# Nanobody contacts on a helical face of thiamine-phosphate synthase

This site on thiamine-phosphate synthase from a Fulvivirga species posed a problem of mixed chemistry. Its helices presented leucine and isoleucine among lysine, arginine and glutamate, with an aspartate on an adjoining loop. A binder had to cover greasy surface without stranding charged groups away from water.

Target sequence: MSKDDIRLCLVTDETMYKDEDHLAHIVSSAVAGGVTMVQLREKTADTKSKIRKGLLLKKVLYTSSVPLIINDDVEVALTVDAEGVHLGQSDMPVNEARKLLGKDKIIGISVESKAHAIEANSLPVDYVGLSPVFQTGTKKDIATPLHLEGVREITELSHHHAMGIGGIHLQNAAEVVRAGADGIAVVSYLMQATDVKEAARCMKEAIEKECI

Starting nanobody (VHH): EVQLLESGGGLVQAGDSLRLSCAASGRTDDILAMGWFRQAPGKEREFVAAIILIVDITYYADSVKGRFTISRDNAKNTVYLQMNSLKPEDTAIYYCAAHTFTRIGSVRYRGSYGYWGQGTQVTVSS

The predicted pose of the binder on its target:
Amino acid sequence: MSKDDIRLCLVTDETMYKDEDHLAHIVSSAVAGGVTMVQLREKTADTKSKIRKGLLLKKVLYTSSVPLIINDDVEVALTVDAEGVHLGQSDMPVNEARKLLGKDKIIGISVESKAHAIEANSLPVDYVGLSPVFQTGTKKDIATPLHLEGVREITELSHHHAMGIGGIHLQNAAEVVRAGADGIAVVSYLMQATDVKEAARCMKEAIEKECI
Amino acid sequence: EVQLLESGGGLVQAGDSLRLSCAASGRTDDILAMGWFRQAPGKEREFVAAIILIVDITYYADSVKGRFTISRDNAKNTVYLQMNSLKPEDTAIYYCAAHTFTRIGSVRYRGSYGYWGQGTQVTVSS
Repeated sequence: MSKDDIRLCLVTDETMYKDEDHLAHIVSSAVAGGVTMVQLREKTADTKSKIRKGLLLKKVLYTSSVPLIINDDVEVALTVDAEGVHLGQSDMPVNEARKLLGKDKIIGISVESKAHAIEANSLPVDYVGLSPVFQTGTKKDIATPLHLEGVREITELSHHHAMGIGGIHLQNAAEVVRAGADGIAVVSYLMQATDVKEAARCMKEAIEKECI
Repeated sequence: EVQLLESGGGLVQAGDSLRLSCAASGRTDDILAMGWFRQAPGKEREFVAAIILIVDITYYADSVKGRFTISRDNAKNTVYLQMNSLKPEDTAIYYCAAHTFTRIGSVRYRGSYGYWGQGTQVTVSS
């Protein structure tokens, strides 16, 4: 995996599409616009539904070489033969996931603090997800936003490539990359875009001007 | 309940081709993937090929890539294994297997498969 793989990630949300055809259309359009990674994130779906959607997206992504990442569920990733997983701090431990997935699959882990970033430096992961970068109105949970200073601090000490996520849209994405992130992940910016392809192209262009 | 019936085995010479068939019957709506495994005398059953039925994605063991092709008949619950350029080391009992949503795991792993056929012998003489 290269840092270019995490340049622009689409993370799906089950509340932002109507059906499987709509999901496939969004993902296909996002890839056509320059998305470099797709993460299937389904918080309420049962395992059978996650497998069906994972297989659908593997077919959509087949010709583009864009990796499919499964959120949380290592067993689903194994079943659909996804390119990797993204794990939170309370999910399966990274070392266990690496044993199940092998050395060639992508593993990303959420990092919410400097302490998490320091711990991740000794873990067999391919990237860290800096979460959340900005405050969002829908995320009233416990996690304190990192802000740009947090992104800078973590990317300076992290041994892994870093992808910013949380509250990122076109107006603030360049700042996240300028602060040290190698890429960004978005949900609603793409999932709810009127023209998903054009939204992806605009975002990709904005952040690539800041990548050295 | 899923029942699997293999056919098409036999004795051939090195370099020949052979086509195996596997017909699935019973509760076939829950089948995620169908696969072929093989077992040579004194060895463990090993993965050969698989196809995920919903999306027609195929998988092959490295030892058979380029020589074997798995396919399906859309009108029937039947999968085929076309085996070309056969070698003496391909000699084995070939088993058809079905992976249903009742198990989770890679299509390459025999433990992911809950239903198995009786097997058909393929013998390749030098």

All structures and binding outcomes here came from computation, with no experimental measurement behind them. Residues are numbered sequentially along each chain, not by an antibody scheme. Every swap was in the binder, and each variant was built from the best design so far.

## The loops facing Leu55, Glu75 and Asp81

The first variant combined Ile54Leu in CDR2 with Ile104Thr and Val107Pro in CDR3. Ile104 had rested against the target's Thr47 and Glu75, while Ile54 and Val107 had no consistent partner. The binder bearing these swaps was predicted to outperform the starting design, and all were kept. Thr104 hydrogen-bonded to Glu75, Leu54 met the target's Leu55, and Pro107 grazed its Leu78 and Thr79. A hydroxyl plausibly suited the carboxylate better than a hydrocarbon had, although the gain could not be assigned to one swap.

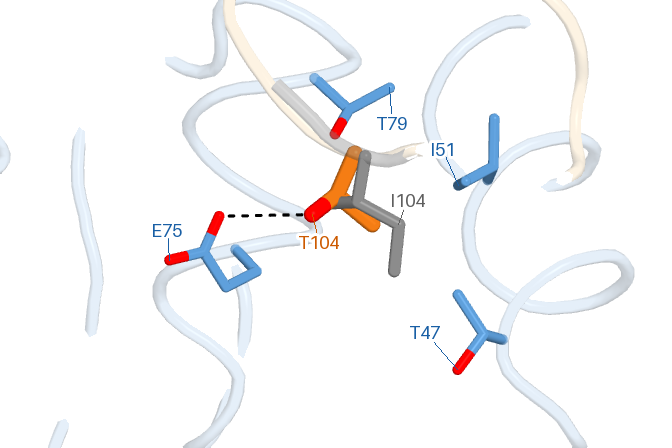
Ile104Thr near the target's Thr47, Ile51, Glu75 and Thr79, with the old side chain gray, the new one orange and target residues blue. The close-ups each come from a single predicted structure, whose polar contacts are dashed; some don't hold up in repeat predictions, and the text doesn't count them.

Tyr59Asp in CDR2 came with Arg108Asn in CDR3. Tyr59 had lain against the target's Asp81, which Arg108 brushed. With these swaps made, the binder was expected to bind far worse, and they were dropped. No reliable binding pose emerged. Placing an acid beside Asp81 while removing a nearby positive charge probably created repulsion.

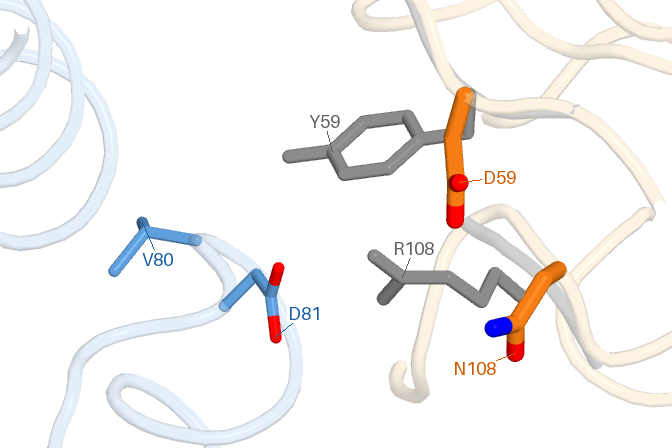
Tyr59Asp and Arg108Asn laid onto the earlier design's pose, near the target's Val80 and Asp81.

Tyr59Glu and Arg108Tyr changed the same neighbors of Asp81, alongside Leu32Ile in CDR1. Leu32 had lightly touched the target's Ile51, Leu55 and Thr79. This variant was predicted to bind much less tightly than the best design so far and was set aside. Its position on the target was uncertain. The same charge conflict could have applied, with the altered branching at position 32 another possible cost.

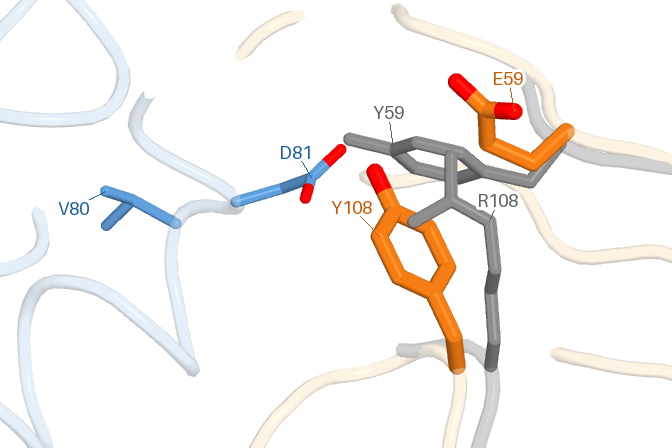
Tyr59Glu and Arg108Tyr overlaid on the earlier pose, beside the target's Val80 and Asp81.

## CDR3 along Ile51 and Thr79

Gly105Thr and Ser106Leu enlarged adjacent CDR3 residues. The Gly105 backbone had hydrogen-bonded to the target's Thr79, and Ser106 had skimmed Leu78 and Thr79. The binder bearing both fell far behind in predicted binding and was discarded. It could not be placed with confidence. Glycine allows close approach and unusual backbone angles, so threonine may have distorted the loop, though the leucine could also have crowded it.

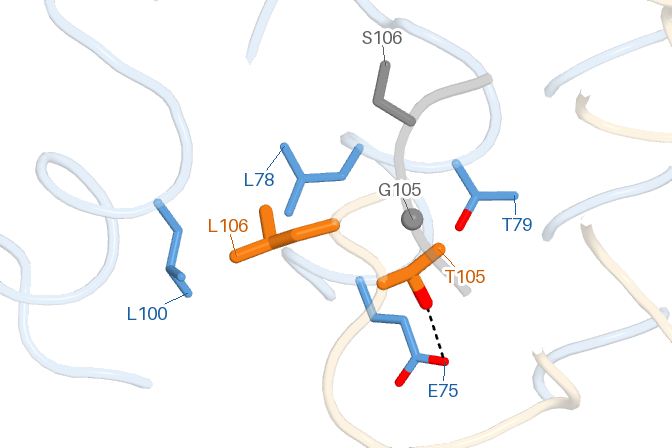
Gly105Thr and Ser106Leu with the target's Glu75, Leu78, Thr79 and Leu100.

Arg103Ser shortened a CDR3 side chain that had only brushed the target's Ile51. With this swap alone, the binder was expected to bind better, and it became the best design so far. Ser103 made no persistent contact, so no new interaction explained the gain. Removing a long, flexible cation near the target's lysines and arginine may have helped.

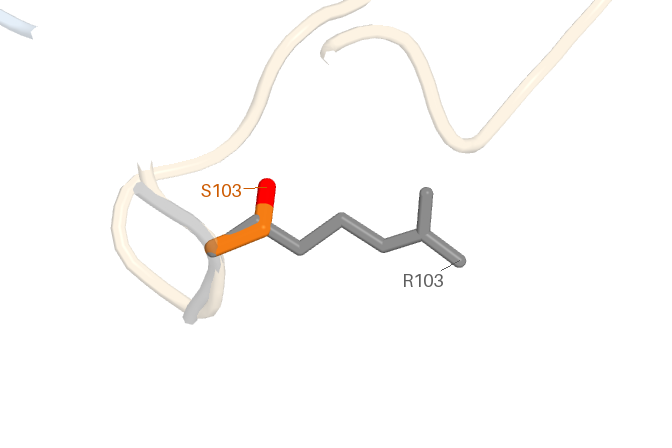
Arg103Ser, with no target residue close enough to be drawn.

Leu32Ile, Val55Ala and Gly105Pro altered all three loops. Leu32 had grazed the target's Ile51, Leu55 and Thr79, Val55 had sat against its Leu55 and Lys59, and Gly105 had bonded to its Thr79. The variant was predicted to bind far less tightly and was not kept. No dependable pose was found. Proline restricts the backbone and lacks an amide hydrogen, while alanine covers less surface than valine, so several causes were plausible.

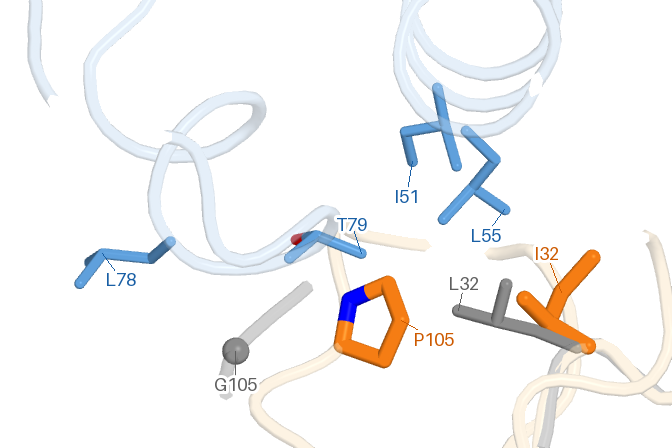
Gly105Pro and Leu32Ile laid onto the earlier pose, near the target's Ile51, Leu55, Leu78 and Thr79.

His99Ser and Phe101Trp came together in CDR3. His99 had made glancing contact with the target's Thr79, and Phe101 had covered its Lys48 and Ile51. The binder bearing them was predicted to outperform the best design so far, and both were carried forward. Ser99 had no regular partner, while Trp101 retained the phenylalanine's contacts and reached the target's Arg52. The broader indole probably suited the long stems and positive charges of lysine and arginine, although its share of the gain was not isolated.

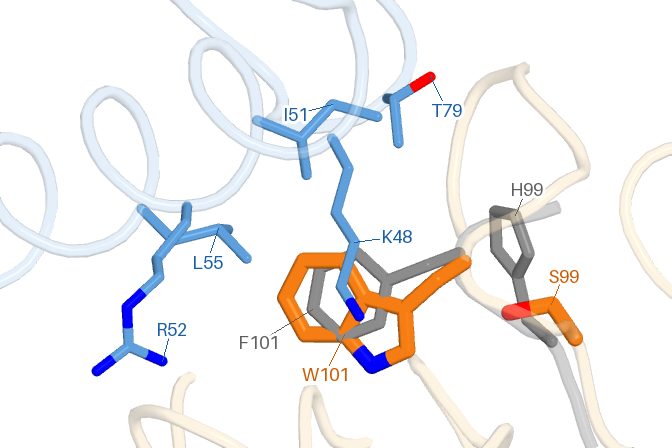
Phe101Trp and His99Ser with the target's Lys48, Ile51, Arg52, Leu55 and Thr79.

## The Leu55 helix and the Asp81 edge

Leu54Gln and Pro107Gln introduced polar amides. By then, Leu54 lay against the target's Arg52 and Leu55, and Pro107 against its Asp81. With these swaps made, the binder was expected to bind much worse, and neither was retained. It adopted a different pose, in which neither glutamine held a contact. Losing nonpolar cover over Leu55, loosening CDR3, or both could have undermined the earlier arrangement.

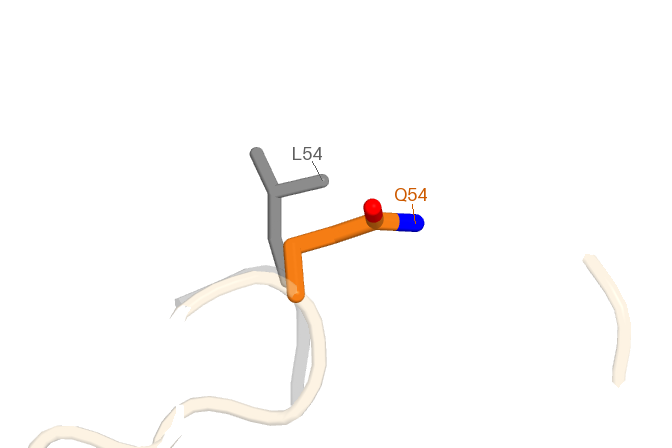
Leu54Gln, with the old binder laid onto the new pose and no target residue near enough to draw.

Gly105Asn and Pro107Leu replaced the glycine bonded to the target's Thr79 and the proline beside its Asp81. The variant's predicted binding was far weaker, and it was dropped. Asn105 kept the backbone bond to Thr79, Ser103 gained one, and Leu107 skimmed Leu78 and Thr79. However, the binder's Leu54 lost the target's Leu55, Ile57 lost Lys58, and Thr104 lost its hydrogen bond to Glu75. A reshaped CDR3 may have shifted the whole binder, so preserving the Thr79 bond was evidently not enough.

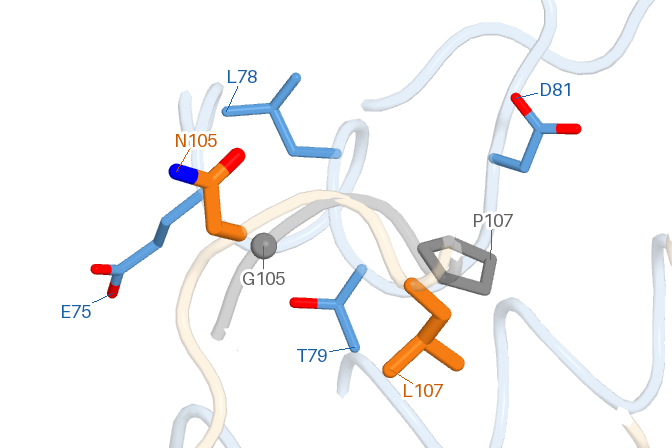
Gly105Asn and Pro107Leu near the target's Glu75, Leu78, Thr79 and Asp81.

Leu54Asp was paired with Trp101Phe. Leu54 had covered the target's Arg52 and Leu55, and Trp101 its Lys48, Ile51 and Arg52. The binder bearing this pair was predicted to underperform by a wide margin and was discarded. Asp54 only grazed Leu55, while Phe101 met Lys48, Ile51 and Leu55. Neither engaged Arg52, despite the aspartate's complementary charge, which suggested that this patch favored nonpolar coverage.

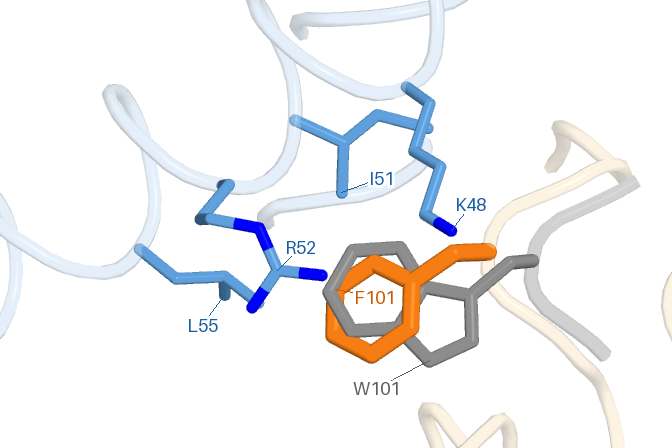
Trp101Phe with the target's Lys48, Ile51, Arg52 and Leu55.

## Around Glu75

Thr104Ser removed a methyl group from the residue that lay against the target's Glu75 and hydrogen-bonded to it. With this swap made, the binder was expected to bind worse, so threonine stayed. Ser104 kept both the bond and the contact, leaving the decline unexplained by the interactions seen. The methyl may have filled a small space or held the hydroxyl in position.

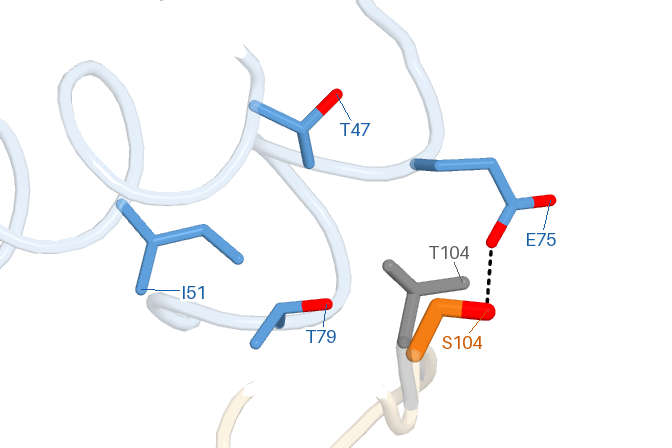
Thr104Ser among the target's Thr47, Ile51, Glu75 and Thr79.

Thr104Gln lengthened that same partner of Glu75, while Ser106Trp replaced a serine that had earlier skimmed the target's Leu78 and Thr79. The variant was predicted to bind less tightly and was set aside. Gln104 lay against the target's Ile51 and Thr79 without bonding to Glu75, and Trp106 met Asp81 and hydrogen-bonded to it. The new bond apparently did not compensate for the lost one, though the swaps were not tested separately.

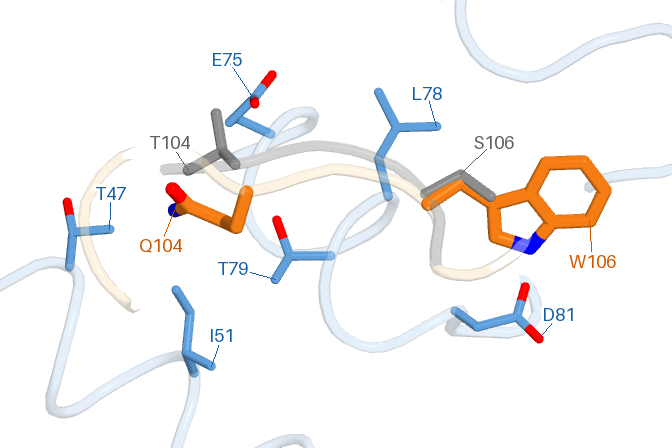
Thr104Gln and Ser106Trp with the target's Thr47, Ile51, Glu75, Leu78, Thr79 and Asp81.

## The hydrophobic center and its polar neighbors

Ile52Val in CDR2 accompanied Thr102Gly in CDR3. Ile52 had rested on the target's Leu55, and Thr102 had no stable contact. The binder bearing both was predicted to outperform the best design so far and replaced it. Val52 still met Leu55, Gly102 remained without a partner, and the binder's Ile57 lost contact with the target's Lys58. These contacts did not explain the gain, though smaller residues may have let the loops settle more comfortably.

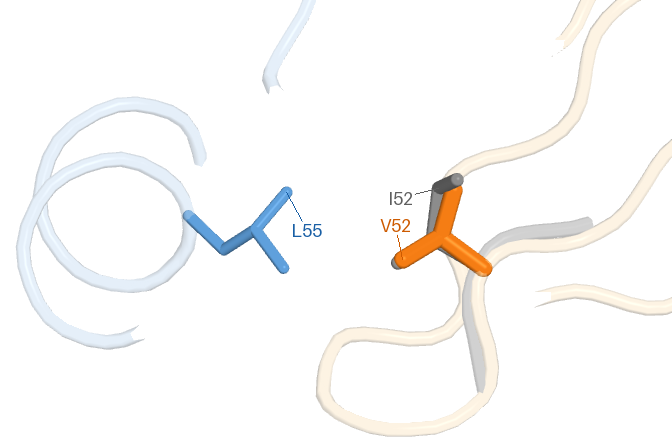
Ile52Val beside the target's Leu55.

Leu32Trp, Val52Leu and Gly105His all added bulk. Leu32 had sat against the target's Ile51, Val52 against its Leu55, and Gly105 had bonded to its Thr79. With these swaps made, the binder was expected to bind far worse, and they were dropped. No trustworthy pose resulted. Crowding was a likely cause, but no single position could be blamed.

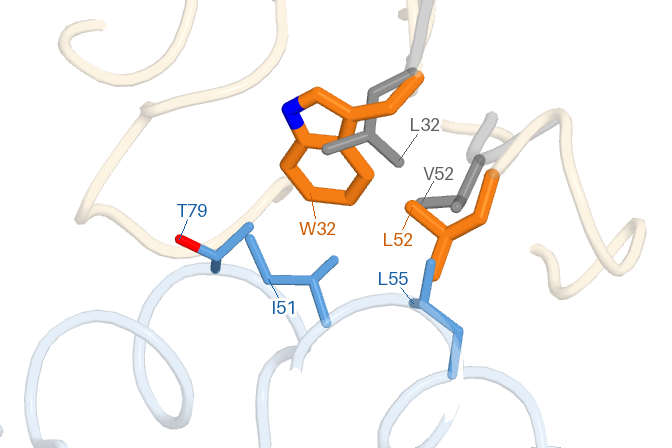
Leu32Trp and Val52Leu near the target's Ile51, Leu55 and Thr79.

Thr104Trp, alone, put a large aromatic where threonine had bonded to the target's Glu75. The variant was predicted to bind much less tightly and was not kept. Its placement was unresolved. The indole was probably too large for a position that had accommodated isoleucine, threonine, serine and glutamine.

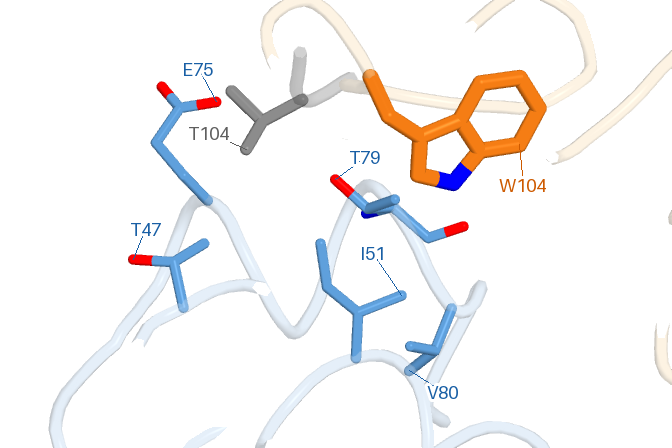
Thr104Trp laid onto the earlier pose, among the target's Thr47, Ile51, Glu75, Thr79 and Val80.

Tyr59Phe and Thr104Asn each removed a hydroxyl. Tyr59 now hydrogen-bonded to the target's Asp81 as well as lying against it, and Thr104 did likewise with Glu75. The binder bearing both was predicted to underperform badly and was discarded. It had no convincing pose. Phenylalanine could not donate the bond and asparagine had a different geometry, so both acidic contacts may have been compromised.

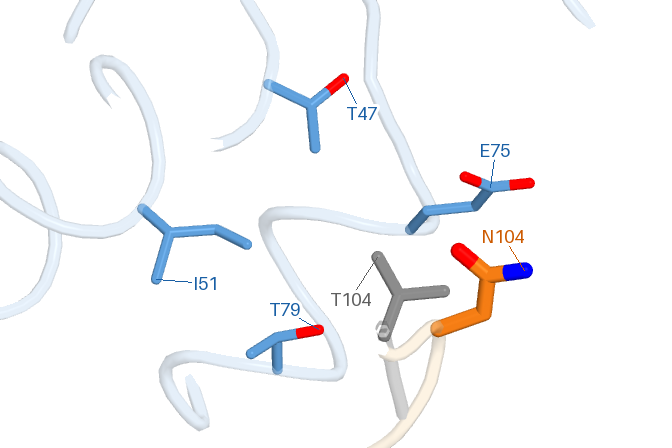
Thr104Asn near the target's Thr47, Ile51, Glu75 and Thr79.

## What the site favored

The best design overall carried Ile52Val, Ile54Leu, His99Ser, Phe101Trp, Thr102Gly, Arg103Ser, Ile104Thr and Val107Pro. It was predicted to bind far better than the starting nanobody, with a confidently modelled interface.

Final sequence: EVQLLESGGGLVQAGDSLRLSCAASGRTDDILAMGWFRQAPGKEREFVAAIVLLVDITYYADSVKGRFTISRDNAKNTVYLQMNSLKPEDTAIYYCAASTWGSTGSPRYRGSYGYWGQGTQVTVSS

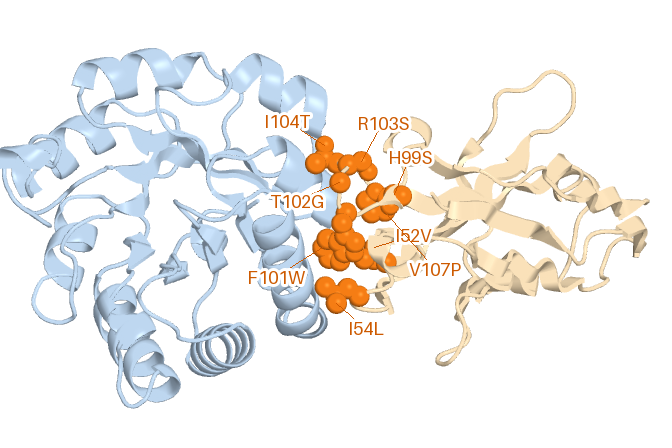
The whole final complex, with the target pale blue, the binder pale orange and side chains that differ from the start as orange spheres.

The predictions favored modest aliphatic side chains over the hydrophobic center. The binder's Val52, Leu54 and Val55 gathered around the target's Leu55, with the latter two also reaching Leu56, and its Leu32 met the target's Ile51. A broad aromatic, Trp101, covered the target's Lys48, Ile51 and Arg52.

On the polar side, the predictions favored hydroxyl donors for the target's acids: Thr104 for Glu75 and Tyr59 for Asp81. Gly105 supplied a backbone bond to the target's Thr79, and a small serine was preferred to arginine at binder position 103.

Single swaps argued against both serine and tryptophan at binder position 104. Combined swaps, which gave less certain evidence, argued against acids at 59, polar residues at 54, added bulk across the center, and replacing Gly105 or Pro107.